# Binding a DUF86 domain-containing protein with a nanobody

A glutamate stands out at this site on the target, a DUF86 domain-containing protein: it is charged, yet it borders a largely hydrophobic patch of helices.

Target sequence: MRRDIKLYVNDILDAILAIEKFVEGMNFEKFKRDDKTSSAVIRKFEIIGEATKHIPDEIRQKYPNIPWKEMAGFRDKLIHFYFGIKYELVWNTIKIELPELKNKIEKVLKELGGE

Starting nanobody: EVQLVESGGGLVQPGGSLRLSCAASGFDFSEYMMYWVRQAPGKGLEWVATIKADGTRTYYVDSVKGRFTISRDNAKKSLYLQMNSLRAEDTAVYYCARGFFLLILIEYLFESFEKRGQGTLVTVSS

Folding the sequences together gives this model.
């Protein structure tokens, strides 16, 4: 049980790390024009959502400053991304919000590992 | 319970200034990035500004850069938006919000209202 939870949390972290690598060295204009990169980024957000759905309420309640509900909804909300994409919002999520999420997820992994 | 209470809205002439405040309670304010978002009549939500949890970095939508300043006081659990050189297009209900991914999911996360206040109306009109 704890081992399975750690695997899902690690999947979230791996997706975050992949997003960071995909956009490494880019500015917004390059990101906006790169369909391959933006599609890969959206897929990683969907993976974050799928993995989050397996995180039990017990763990979610221990880390209330992580947006578990929002993360779990990524797949369902982003499925229509192609027709309603606001690239600036995606870019700013990556640059502004993702680093803080990364730090919080790393903390969860560390604390699950120490138990 | 999580509570966010906005204040400071009102009627102001173009070119004028307002300072919005947001009082937070029921959560560890210093652990959250905070946001101002706004909703013009009949429109969807628009992100306005974001400030990191420790207050060290601020970010703005291009249309308000140089005119608006977001700030926070973690000891007072308060968030602020100084709005200068106001324009008619700034007319909206302004909300403070806490949390993550408000930018990418903004239209869908608004229905999860536990992470935002009730709003304060800013009207910019002659």
């Amino acid at each position: 049980m704890r081992r399975d939870i750690k695997l899902y949390v690690n999947d979230i972290l791996d997706a975050i790390l992949a997003i960071e690598k995909f956009v490494e060295g880019m500015n917004f204009e390059k990101f906006k024009r790169d369909d391959k990169t933006s599609s890969a980024v959206i897929r990683k957000f969907e993976i974050i959502g799928e993995a989050t759905k397996h995180i039990p309420d017990e763990i979610r309640q221990k880390y209330p400053n992580i947006p578990w509900k929002e993360m779990a909804g990524f797949r369902d909300k982003l499925i229509h991304f192609y027709f309603g994409i606001k690239y600036e919002l995606v870019w700013n999520t990556i640059k502004i919000e993702l680093p803080e999420l990364k730090n919080k997820i790393e903390k969860v992994l560390k604390e699950l590992g120490g138990e | 319970e999580v509570q966010l209470v906005e204040s400071g809205g009102g009627l102001v002439q173009p070119g004028g200034s307002l300072r919005l405040s947001c009082a937070a309670s029921g959560f560890d304010f210093s652990e959250y990035m905070m946001y101002w978002v706004r909703q013009a009549p009949g429109k969807g939500l628009e992100w306005v500004a974001t400030i990191k949890a420790d207050g060290t970095r601020t970010y703005y939508v291009d249309s308000v850069k140089g005119r608006f300043t977001i700030s926070r006081d973690n000891a007072k659990k308060s968030l602020y938006l100084q709005m200068n050189s106001l324009r008619a297009e700034d007319t909206a209900v302004y909300y403070c919000a806490r949390g993550f991914f408000l930018l990418i999911l903004i239209e869908y996360l608004f229905e999860s209202f536990e992470k935002r206040g009730q709003g304060t109306l800013v009207t910019v009109s002659s």

That glutamate is target E97, and it hydrogen-bonds to the nanobody's Y35 and CDR3 backbone. Numbering is sequential along each chain and follows no antibody scheme. All structures and effects on binding are computed from a model of the interface, not measured. Each step alters the parent sequence, meaning the best design so far.

## Step 1: L103A/Y108E

With L103A/Y108E, predicted binding goes down. Binder L103 rests against target N92 and E97, whereas alanine touches L89 instead. Binder E108 turns tyrosine's packing against target K77 into a salt bridge, so a new charge pair does not guarantee a net gain.

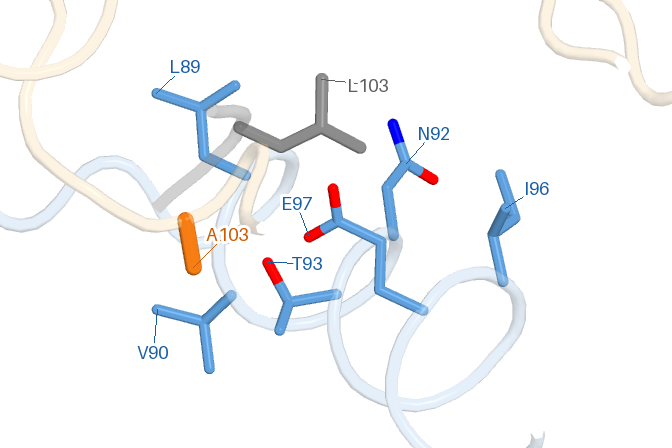
L103A, with the old side chain gray, the new one orange, and target residues including L89, N92 and E97 blue. Throughout, dashed lines are the polar contacts of just the one model drawn; the text counts only contacts that most of the models share.

## Step 2: M33K/I104Y

The M33K/I104Y form is predicted to perform far worse than the parent sequence. Binder I104 normally nestles among target F45, L78, V90 and T93, while M33 covers target I96, E97 and E100. Tyrosine may be too bulky, but the variant cannot be placed reliably, and either substitution could be responsible.

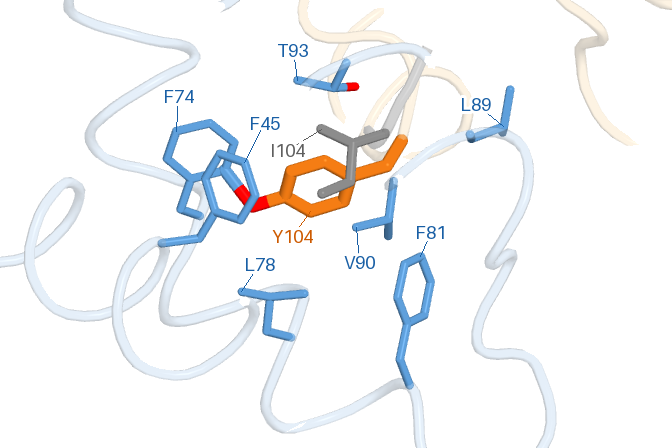
I104Y beside target F45, L78, V90 and T93.

## Step 3: L102Y/L103W

Once L102Y/L103W is introduced, the nanobody becomes a weaker binder in the model. The pose changes: binder residue 102 loses its backbone hydrogen bond to target E97 and lies against L89, N92 and T93, while binder W103 moves to target E70, M71, F74 and T93. The two larger rings may not fit the original loop arrangement.

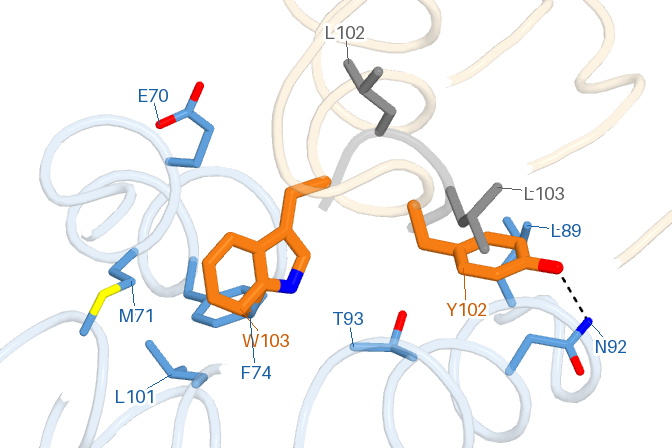
L102Y/L103W near target M71, F74, L89 and N92, with the old binder laid onto the new pose.

## Step 4: E31Q

According to the prediction, E31Q binds much like the parent sequence, which is retained. In CDR1, E31 makes a salt bridge and a backbone hydrogen bond with target K104, whereas glutamine only grazes K104 and N65. That charge pair appears dispensable.

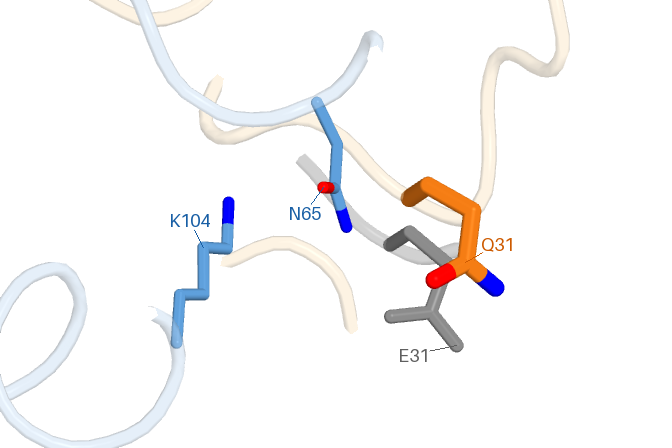
E31Q beside target N65 and K104.

## Step 5: Y35H/L105H

Computed binding falls with Y35H/L105H. Binder residue 35 loses its hydrogen bond to target E97, residue 105 leaves target E70, F74 and K77, and the pose moves. Histidine plausibly replaces neither tyrosine's reach nor leucine's hydrophobic surface, though the effects cannot be separated.

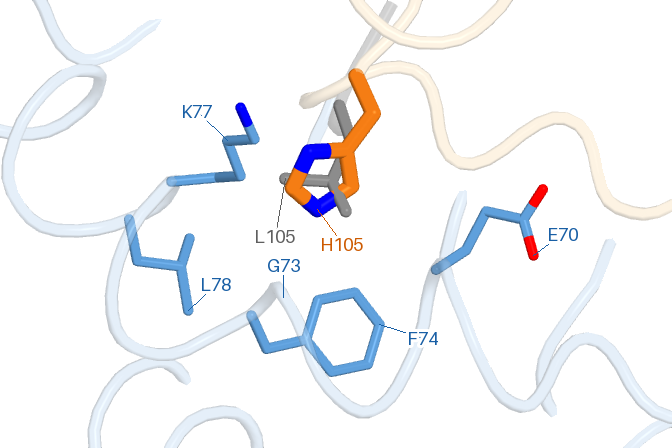
L105H near target E70, F74 and K77.

## Step 6: M33H/L103Y

In the model, M33H/L103Y performs on a par with the parent sequence and is not kept. Binder H33 trades methionine's broader packing for a hydrogen bond to target E100. Binder Y103 preserves contact with target N92 and E97 and adds L89 and I96. Losses elsewhere, including binder Y35's packing against target E97, may offset these gains.

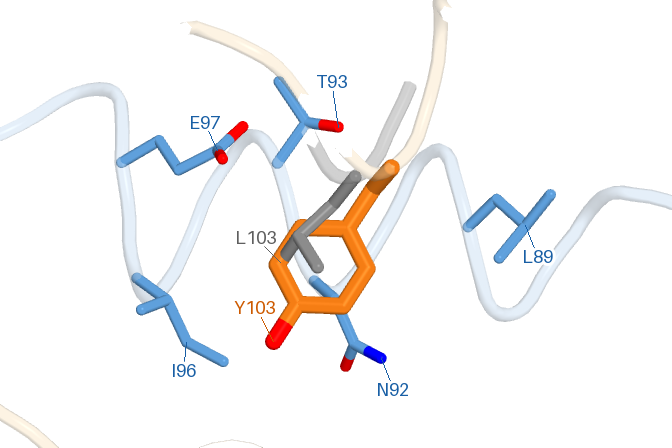
L103Y beside target L89, N92, I96 and E97.

## Step 7: Y32S

Y32S makes the nanobody a tighter predicted binder and enters the parent sequence. In CDR1, tyrosine hydrogen-bonds to the backbone of target P64 and N65, while serine makes no lasting contact. The contacts do not explain this improvement.

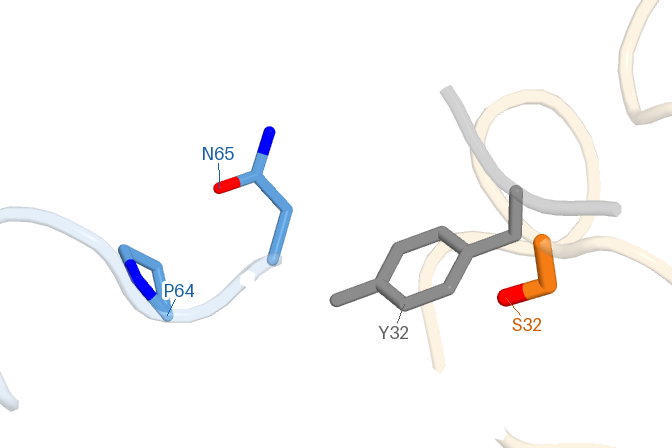
Y32S beside target P64 and N65.

## Step 8: M33R/F101Y

The M33R/F101Y variant is predicted to bind far worse than the parent sequence. Binder R33 gains a salt bridge to target E100. However, F101 of CDR3 occupies a hydrophobic pocket lined by target P67, M71, F74 and L101, and tyrosine abandons it. The cost of burying a hydroxyl is a plausible cause, although arginine may contribute.

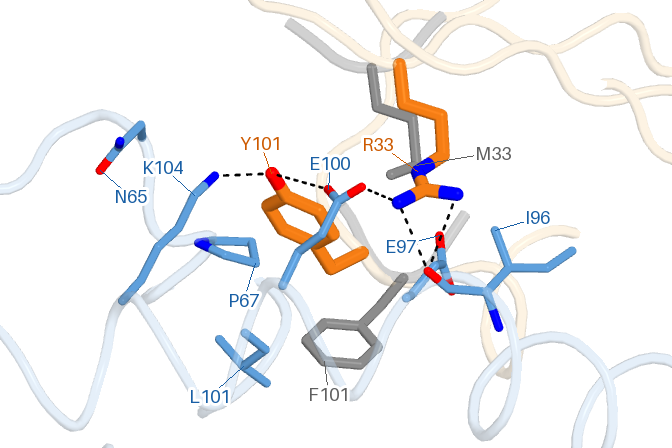
M33R/F101Y near target P67, E97, E100 and L101.

## Step 9: F100G/Y108T

With F100G/Y108T, predicted binding stays about level, and the parent sequence stands. Binder residue 100 gives up target P67, E100 and K104, and residue 108 now only brushes target K77. The pose adjusts, bringing binder L102 against target N92 and E97. Neither aromatic ring seems essential.

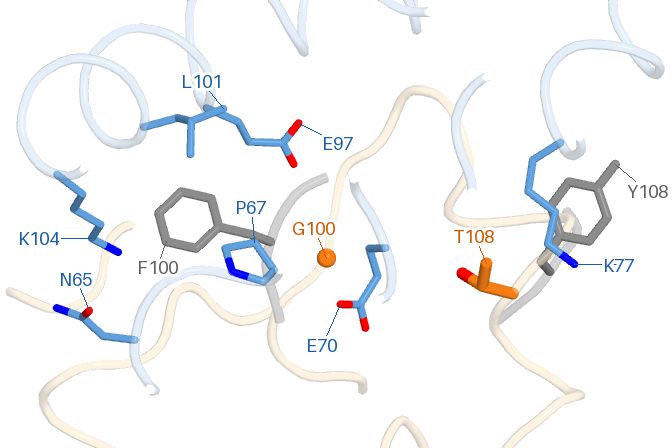
F100G/Y108T near target P67, K77 and K104.

## Step 10: F100A/L103K

The F100A/L103K form performs far worse than the parent sequence in the model. Both new residues make scant contact, and in the shifted pose binder F101 loses target P67, M71 and F74. Since step 9 tolerates losing the ring at binder position 100, suspicion falls on the charge replacing L103, without proof.

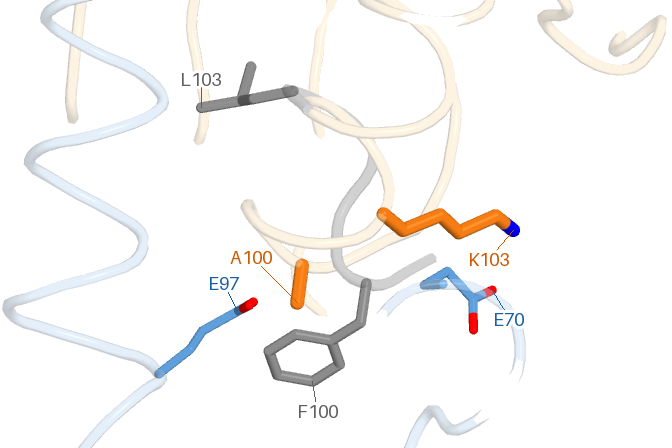
F100A/L103K near target E70 and E97, with the old binder laid onto the new pose.

## Step 11: F101L/L102F

Once F101L/L102F is introduced, the nanobody is expected to bind more tightly, and both substitutions are carried forward. Binder residue 101 withdraws from the pocket, and F102 takes over target P67, M71, F74 and L101 while keeping its backbone bond to E97. Binder L103 gains a backbone hydrogen bond to target T93. Presenting the ring from one position later may let the loop satisfy packing and hydrogen bonding more easily.

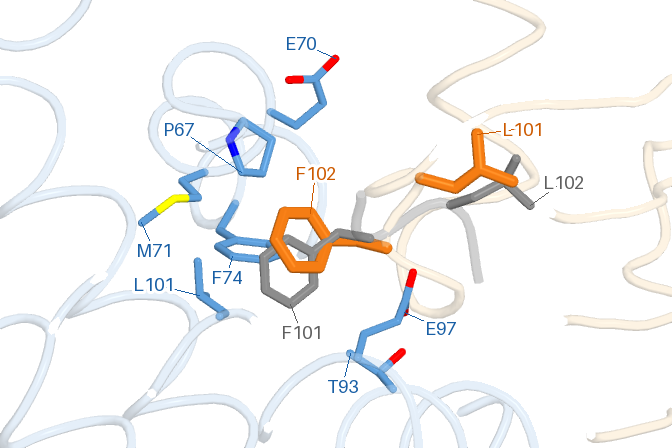
F101L/L102F among target P67, M71, F74, E97 and L101.

## Step 12: F100L/Y108G

According to the prediction, F100L/Y108G binds about as well as the parent sequence, which remains unchanged. Binder L100 retains phenylalanine's contacts with target P67, E97, E100 and L101, losing K104. Binder G108 gives up most contact with target K77 and F81, again suggesting that this packing matters little.

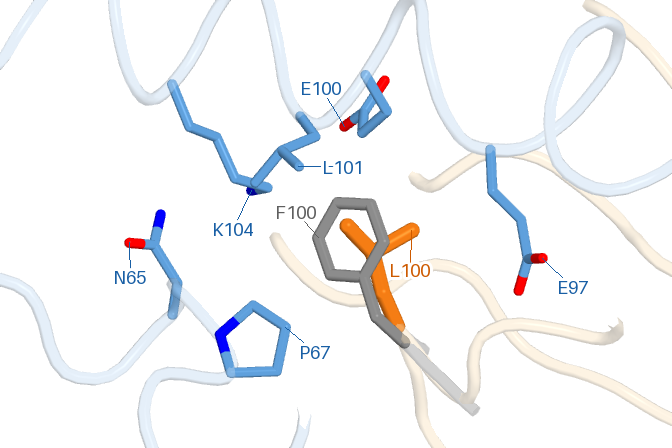
F100L beside target P67, E97, E100 and L101.

## Step 13: L103D

Predicted binding drops sharply with L103D, and no reliable pose emerges. Binder L103 lies against target N92 and E97, with its backbone bonded to T93 and E97. Aspartate removes hydrophobic surface and probably repels that glutamate. Together with step 10, this suggests that either charge is unwelcome here.

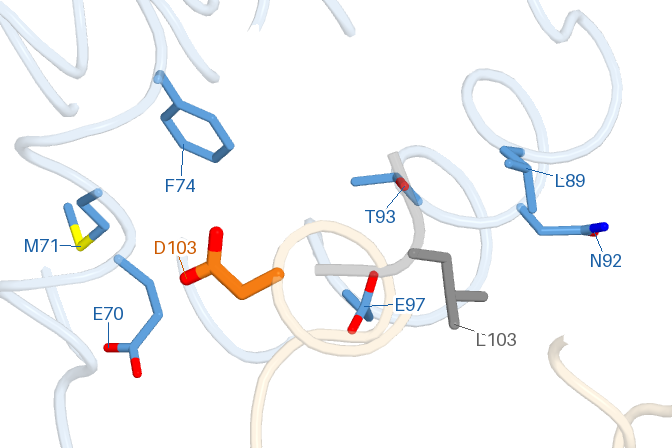
L103D laid onto the earlier pose, near target N92, T93 and E97.

## Step 14: M33F/F100Y

The M33F/F100Y form is computed to perform worse than the parent sequence. Binder F33 keeps target E100 but loses E97, and binder Y100 keeps target P67 and E100 but loses E97, L101 and K104. Both larger side chains thus touch less of the target, perhaps because they fit poorly beside its E97.

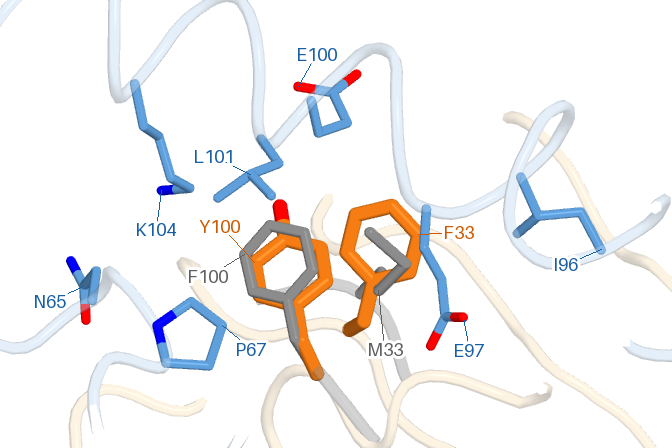
M33F/F100Y near target P67, E97 and E100.

## Step 15: F100E

With F100E, the modelled binder is neither clearly tighter nor weaker, and the substitution is dropped. The new glutamate merely skims target N65, P67 and E70. Compensation may come from binder F102 reaching target T93 and binder E111 forming a salt bridge with target K77.

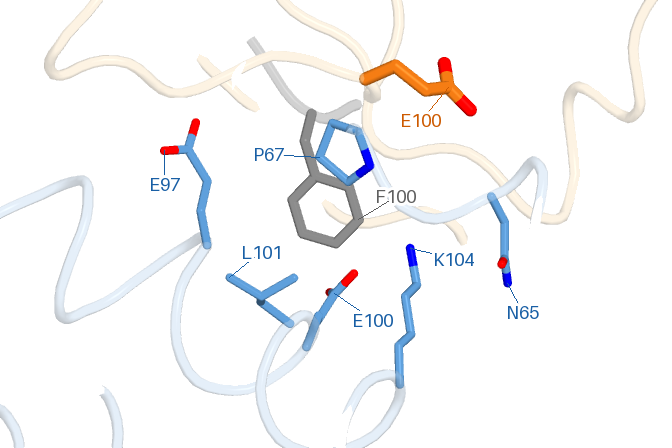
F100E near target N65, P67 and E97.

## Step 16: F100L/L109R

The F100L/L109R variant is predicted to bind better than the parent sequence and replaces it. Binder L100 packs as in step 12. Further along CDR3, R109 keeps leucine's contact with target E70 and adds a salt bridge, as its long, positively tipped side chain allows. This is the likelier source of the gain, though L109R is not tested alone.

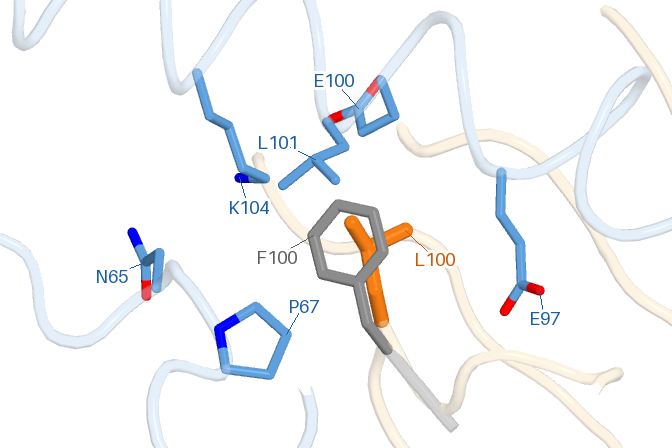
F100L among target P67, E97, E100 and L101.

## Step 17: Y59R

Computed binding stays roughly put with Y59R, which is not kept. In CDR2, arginine preserves tyrosine's contact with target I96, reaches K95 and hydrogen-bonds to N92. Losses elsewhere, including binder E114's salt bridge to target K69, may cancel the benefit.

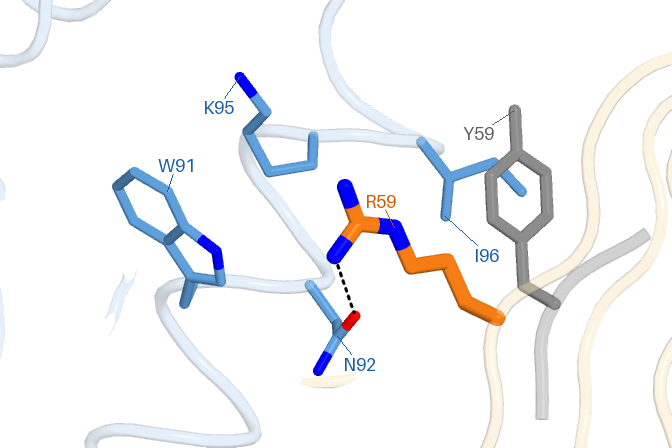
Y59R beside target N92, K95 and I96.

## What this target wants from a binder

The best design comes from step 16, carries Y32S/F100L/F101L/L102F/L109R, and is predicted to bind far better than the start, in a confidently modelled complex.

Final sequence: EVQLVESGGGLVQPGGSLRLSCAASGFDFSESMMYWVRQAPGKGLEWVATIKADGTRTYYVDSVKGRFTISRDNAKKSLYLQMNSLRAEDTAVYYCARGLLFLILIEYRFESFEKRGQGTLVTVSS

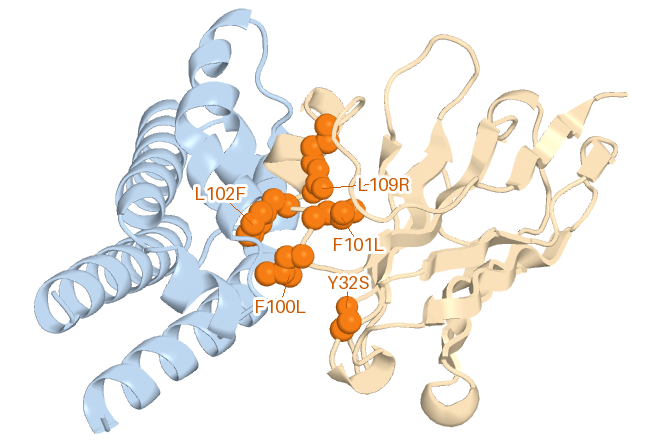
The final complex, with the target pale blue, the binder pale orange and side chains that differ from the start as orange spheres.

The predictions favor a hydrophobic CDR3 whose backbone hydrogen-bonds to target E97 and T93. On the binder, they favor phenylalanine at 102 for the pocket around target M71 and F74, an uncharged residue such as leucine at 103, and probably arginine at 109 opposite target E70. Binder Y35 and the aliphatic I104 and L105 seem worth keeping, though they are only changed in pairs. Serine is preferred to tyrosine at binder position 32, while 31, 59, 100 and 108 tolerate some variation.

The clearest thing to avoid is aspartate at binder position 103. Paired substitutions also argue against lysine there, and against tyrosine in place of the pocket phenylalanine or I104.